# Tuning a minibinder against an Acetobacter persici glycosyltransferase domain

The target is a glycosyltransferase 61 catalytic domain-containing protein from Acetobacter persici.

Target sequence: MSPQDVSFFKELVLVDGLSNHGVYMSPLAFSRTDAMVASVPGAQVRKLYLTRKNRARSIRDEDSLMDFLQEQGFVCLDPSDLTLLEQIKIFKNAECVVGVMGAAMTNIMFCRKGTRVINLAPGTMPDTFFYFIAGLRGLDYYEIRGKLCEESESWDVPFEIERDHLAHVLSLSPQGQAS

Starting binder: MSEKLIEEIREKLLRFYLGKPKNVHKEIRPQIFEENGKLYAKAERTTYEGDKIIEEEDFKIELEELN

The two are predicted to dock like this:
């Protein structure tokens, strides 16, 4: 599978998920992605916070949240600034990925089984796409859905993420001990 | 996985996201896993008010048999 094939597949997965609210994706499609990832050397960064140029669905006081995450060893970056190969290199070795639900989070398809992913979203966002990606990739996946900063019929407004709740989720054991 | 089954999973997840109370913090812990040659989908939802858990809910659905 060439880099162009992987980029095209990423676009199809994103469009299918957004238009069909979490369309099932074949495990075979992810095996092709696994072959591509295996051929690429990994980066040294282990903890990622994904920033976005588009400020739709922005976190209130995000700079304060980013300061907290950087104190915990997170590197903040925007995947749209990277080539596909650079995205694969960085996500391949990630141990934890935090970010707002959206296009940049599709890069979790390059993560290894067991990688922790914490997807942040406005509470009313009706997107199910990342549930299916995370499940099929065997990721240690969490969604934190926060309060909207204002009453709105649209989920495309600023929202809150409580630092203590994020810290709690970051502290959880893989797969949860409650089961 | 059939289209009907995908839609069932999607409807249960949307119920988690959009269920009342809507404008509070929720944690979703999804899993797709294999057991006894069958594929399953599950998710657990924990709803918080401040530090306090006010609701816990889950689902588990058998998907399709693996060979």
């Amino acid at each position: 599978m060439s880099p162009q094939d992987v980029s095209f597949f990423k676009e199809l997965v994103l469009v299918d998920g957004l238009s069909n609210h979490g369309v099932y994706m074949s495990p075979l499609a992810f095996s092709r992605t696994d072959a591509m990832v295996a051929s690429v050397p990994g980066a040294q960064v282990r903890k990622l916070y994904l920033t976005r140029k588009n400020r739709a669905r922005s976190i209130r006081d995000e700079d304060s949240l980013m300061d907290f995450l950087q104190e915990q060893g997170f590197v903040c970056l925007d995947p749209s600034d990277l080539t596909l190969l650079e995205q694969i290199k960085i996500f391949k070795n990630a141990e934890c990925v935090v970010g707002v639900m959206g296009a940049a989070m599709t890069n979790i398809m390059f993560c290894r089984k067991g990688t922790r992913v914490i997807n942040l979203a406005p509470g009313t966002m009706p997107d199910t796409f990342f549930y299916f990606i995370a499940g099929l990739r065997g990721l240690d996946y969490y969604e934190i859905r926060g309060k909207l900063c204002e009453e709105s019929e649209s989920w495309d407004v600023p929202f809150e993420i409580e630092r203590d709740h994020l810290a709690h989720v970051l502290s959880l054991s893989p797969q949860g001990q409650a089961s | 996985m059939s289209e009907k089954l995908i839609e069932e999973i999607r409807e249960k997840l949307l119920r988690f996201y959009l269920g009342k109370p809507k404008n509070v913090h929720k944690e979703i812990r999804p899993q797709i896993f294999e057991e006894n040659g069958k594929l399953y989908a599950k998710a657990e939802r924990t709803t918080y008010e401040g530090d306090k858990i006010i609701e816990e809910e889950d689902f588990k659905i058998e998907l399709e048999e693996l060979n």

Every structure and binding effect described here comes from computation, and nothing has been measured.

## The first strand and the loop before it

Step 1: what does P to F at binder position 30 do?

Prediction: affinity increases greatly, and this design becomes the running best. The proline in the binder's first strand rests against target Y131 and Y141. Phenylalanine keeps Y131, reaches target G135 and forms a backbone hydrogen bond with Y141. Proline has no backbone NH to donate, so replacing it plausibly improves strand pairing, while the ring covers surface that a glycine leaves open.

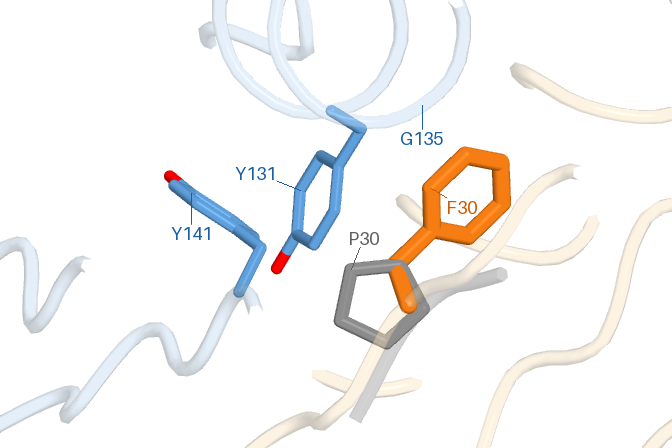
P to F at position 30 beside target Y131, G135 and Y141, with the old side chain gray, the new one orange and target residues blue. In every panel, a dashed line is a polar contact in that particular model; the description keeps to bonds found in a majority of the models.

Step 2: how does V to D at position 24 fare?

Prediction: affinity stays about the same, so valine remains. This binder loop residue only grazes target R145, G146 and K147. Despite the positive charges nearby, aspartate finds no lasting partner.

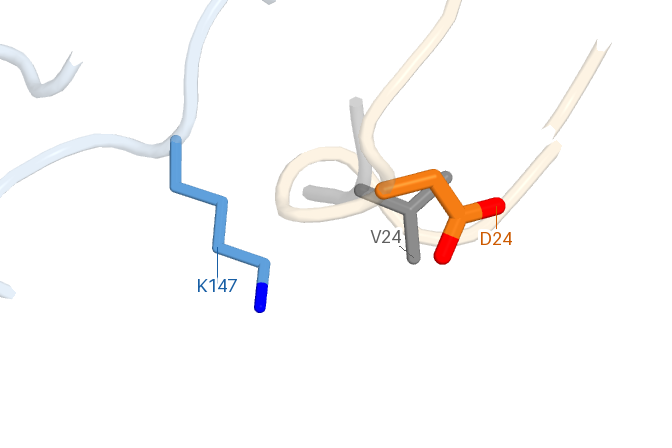
V to D at position 24, with target K147.

Step 3: what about F to L at position 30?

Prediction: a large decrease in affinity, and F30 stays. Leucine keeps the backbone bond to target Y141 and touches Y131, Y141 and E143, but misses G135. The backbone bond alone evidently cannot reproduce the benefit of phenylalanine.

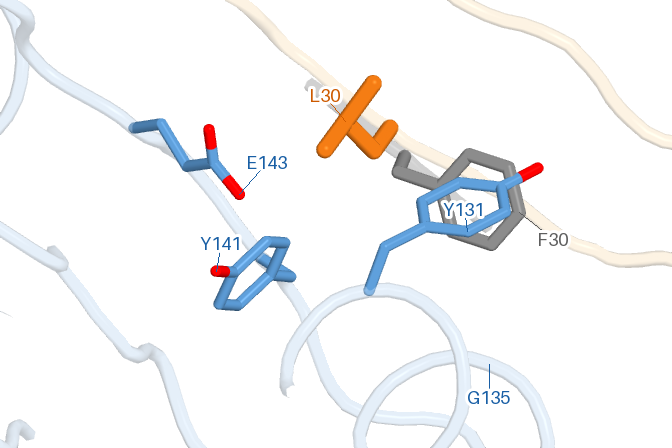
F to L at position 30, with target Y131, G135, Y141 and E143.

Step 4: what follows from I to F at position 28?

Prediction: affinity decreases sharply, so the running best keeps I28. Both residues pair their backbone with target E143. Isoleucine also leans on target Y131, whereas the ring lies against E143 and R145. It may be too bulky for the space beside Y131, and isoleucine's branched shape also suits a strand.

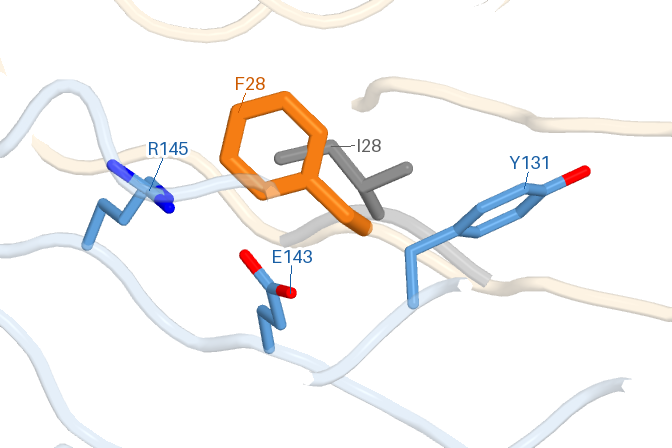
I to F at position 28, with target Y131, E143 and R145.

Step 5: what does I to N at position 32 change?

Prediction: little happens to affinity, and the mutation is set aside. Isoleucine, farther along the strand, touches target G135 and L136, while the polar asparagine holds on to neither. That hydrophobic contact appears to contribute little.

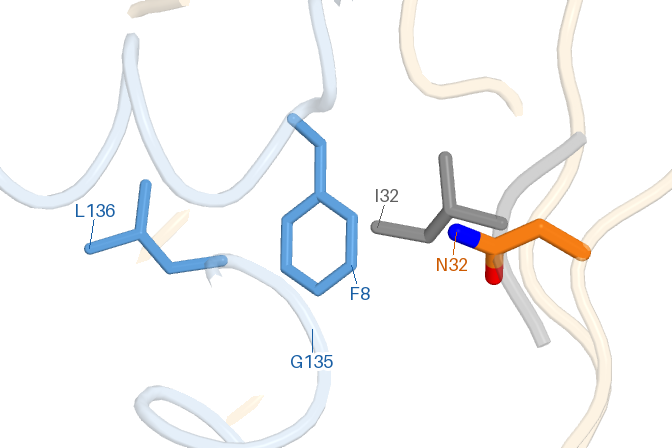
I to N at position 32, with target F8, G135 and L136.

Step 6: how does R to H at position 29 play out?

Prediction: affinity increases, and H29 joins the running best. Arginine makes a salt bridge with target D140 and hydrogen bonds to Y142 and the backbone of P174 and Q175. Histidine simply hydrogen bonds to D140 and lies against Y142. The thinner set of contacts does not explain the gain, though a shorter side chain may cost less to hold in place.

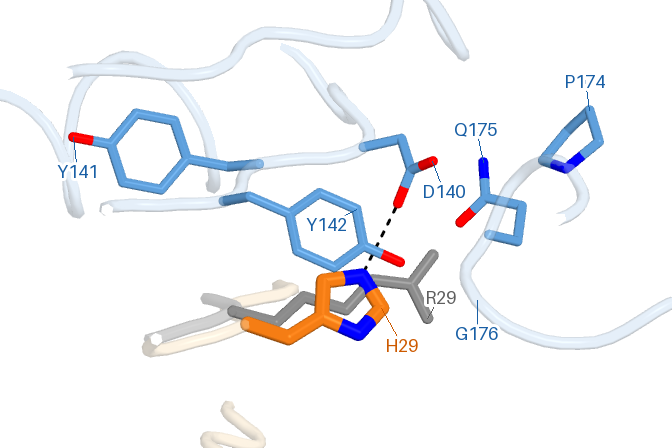
R to H at position 29, with target D140, Y141, Y142, P174, Q175 and G176.

## The binder's helix

Step 7: what comes of I to V at position 6?

Prediction: affinity is essentially unchanged, and I6 is retained. Near the start of the helix, either side chain meets target F132, so the extra carbon of isoleucine seems to matter little.

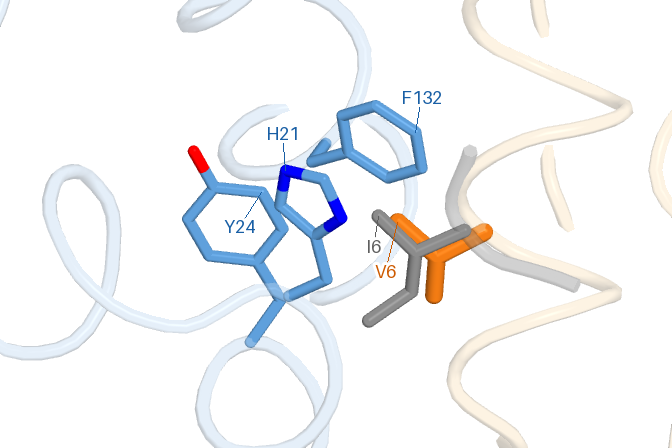
I to V at position 6, with target H21, Y24 and F132.

Step 8: what happens with Y to Q at position 17?

Prediction: this mutation increases affinity and is carried forward. Tyrosine lies against target P126, T128 and R145 and hydrogen bonds to the D127 backbone. Glutamine keeps that bond and the R145 contact, touches Y131 and hydrogen bonds to E143. Its slim amide can both donate and accept hydrogen bonds, which may suit this polar spot better than a ring. Elsewhere, binder R10 gains a bond to the backbone of target H21.

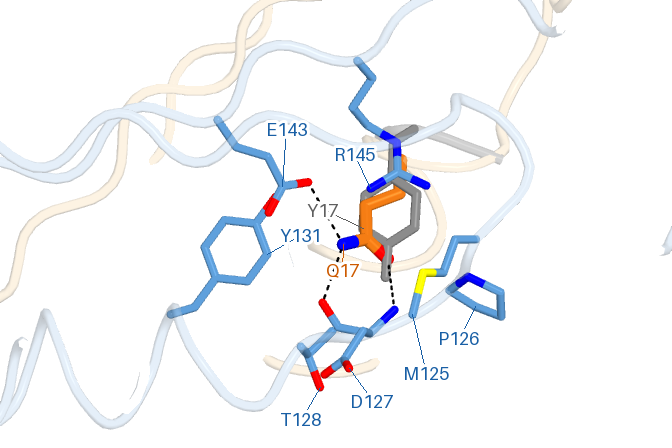
Y to Q at position 17, with target M125, P126, D127, T128, Y131, E143 and R145.

Step 9: how about L to I at position 18?

Prediction: no real shift in affinity, so L18 stays. Both isomers cover target T124 and P126, suggesting that this loop accepts either branching pattern.

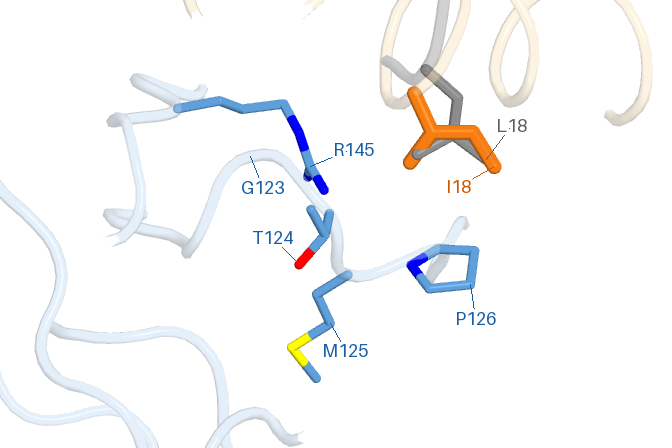
L to I at position 18, with target G123, T124, M125, P126 and R145.

## Along the paired strands

Step 10: what does K to M at position 26 do?

Prediction: affinity holds roughly level, and lysine is kept. The backbone hydrogen bond with target R145 survives, and methionine adds side-chain contact with that arginine. Removing a positive charge beside R145 brings no clear benefit, so this position probably works mainly through its backbone.

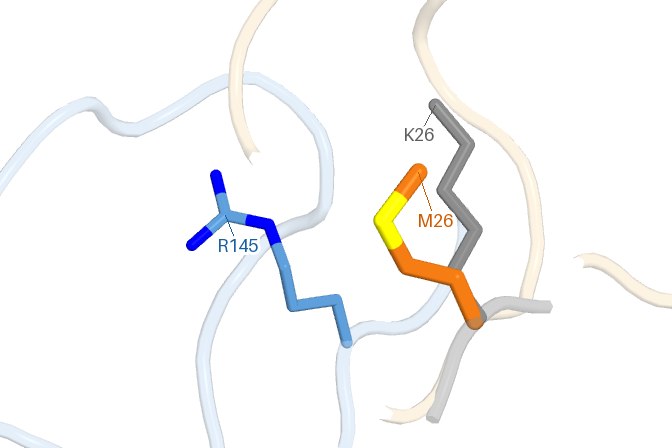
K to M at position 26, with target R145.

Step 11: how does F to I at position 30 fare?

Prediction: affinity decreases by a wide margin, leaving F30 in place. Isoleucine preserves the backbone bond to target Y141 and touches Y131 and Y141, but falls short of G135. Binder I28 also loses touch with Y131. Being hydrophobic and well suited to strands is apparently not enough here.

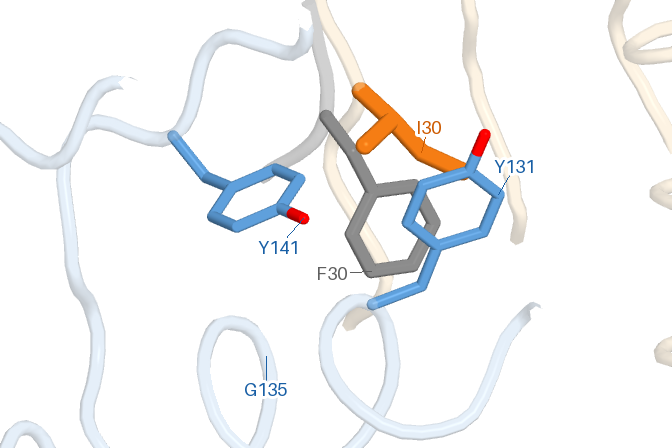
F to I at position 30, with target Y131, G135 and Y141.

Step 12: what results from E to D at position 34?

Prediction: about the same affinity, and the mutation is not adopted. Glutamate only brushes target S179, and the shorter aspartate makes no consistent contact, so there seems little to lose at this end of the strand.

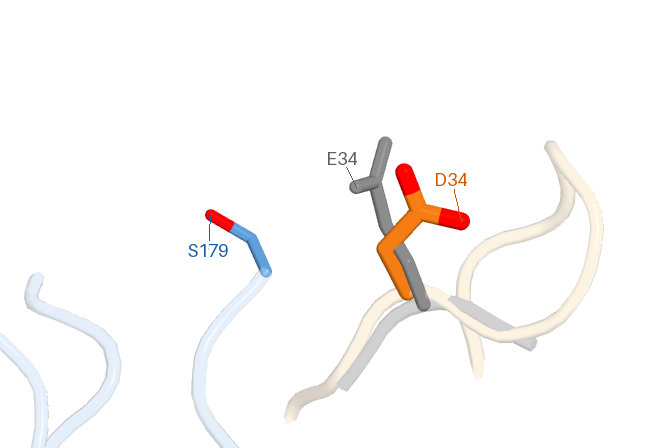
E to D at position 34, with target S179.

Step 13: what about F to Q at position 30?

Prediction: a steep decrease in affinity, so phenylalanine stays. Like leucine and isoleucine, glutamine keeps the backbone bond to target Y141 and the contact with Y131 but loses G135, and binder I28 again parts from Y131. Polar and aliphatic replacements share this pattern, which points to the size and flat shape of the ring.

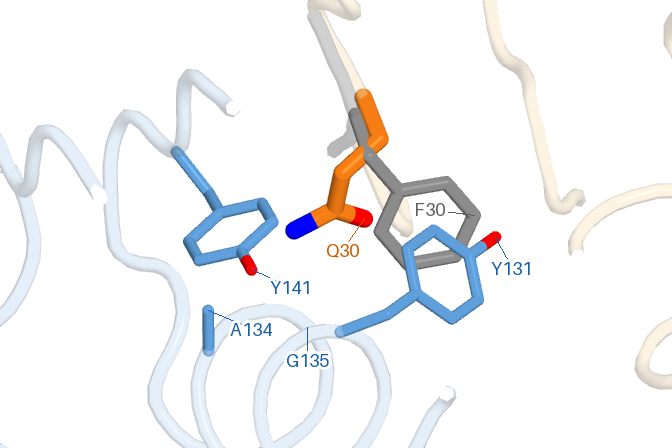
F to Q at position 30, with target Y131, A134, G135 and Y141.

Step 14: what is the effect of Q to S at position 31?

Prediction: affinity decreases, and Q31 is kept. Glutamine makes only glancing contact with target L139, D140, Q175 and Q177, and serine makes none that lasts. Binder R10 also loses its bond to the target H21 backbone, but that happens in step 12 without a penalty. The contacts leave this decrease largely unexplained.

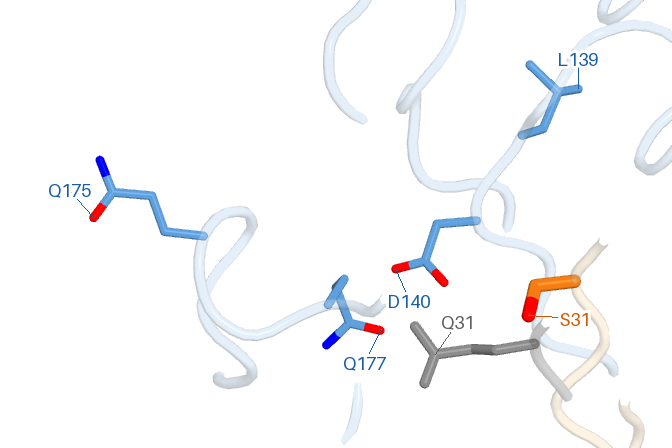
Q to S at position 31, with target L139, D140, Q175 and Q177.

## The helix beside the target's P126 loop

Step 15: what does L to Y at position 14 change?

Prediction: affinity hardly moves, and L14 remains. Leucine spans target P126 and T128, while tyrosine keeps only P126. Nearby, binder L13 picks up target F132 and binder Q17 adds a backbone bond to target R145, so gains and losses may cancel.

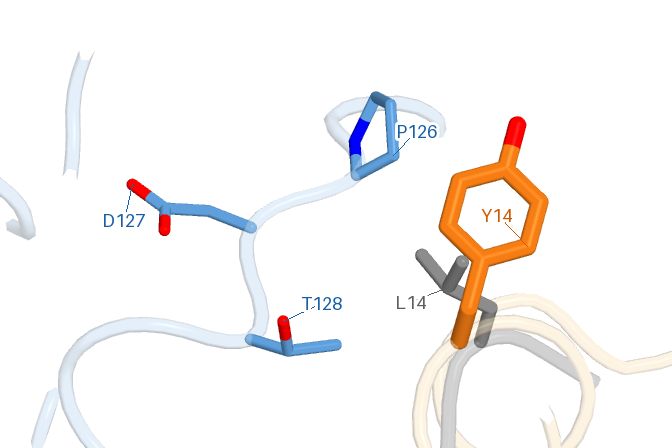
L to Y at position 14, with target P126, D127 and T128.

## The whole interface

The best design overall is the one from step 8, carrying P to F at position 30, R to H at position 29 and Y to Q at position 17. Its predicted affinity is far above that of the start, and its interface is modelled with confidence.

Final binder: MSEKLIEEIREKLLRFQLGKPKNVHKEIHFQIFEENGKLYAKAERTTYEGDKIIEEEDFKIELEELN

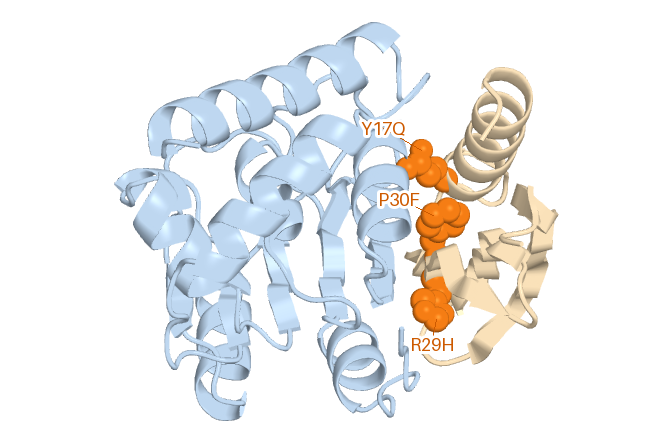
The final complex, with the target pale blue, the binder pale orange and side chains that differ from the start as orange spheres.

The predictions favor a binder strand that pairs with the target's own, with binder positions 26, 28 and 30 bonding backbone to backbone with target R145, E143 and Y141. Position 30 does best with phenylalanine reaching across target Y131 to G135, and position 28 prefers compact isoleucine to that same ring. Between them, histidine at 29 is favored over arginine beside target D140 and Y142.

On the helix, the predictions favor glutamine over tyrosine at 17, bridging target E143 and the D127 backbone. Hydrophobic residues at 6, 9, 13, 14 and 18 cover target F132, Y131 and the stretch from T124 to T128. The substitutions tried at 6, 14 and 18 make little difference, as do those at 24, 26, 32 and 34.

For predicted affinity, the choices to avoid are proline, leucine, isoleucine or glutamine at binder position 30, phenylalanine at 28 and serine at 31.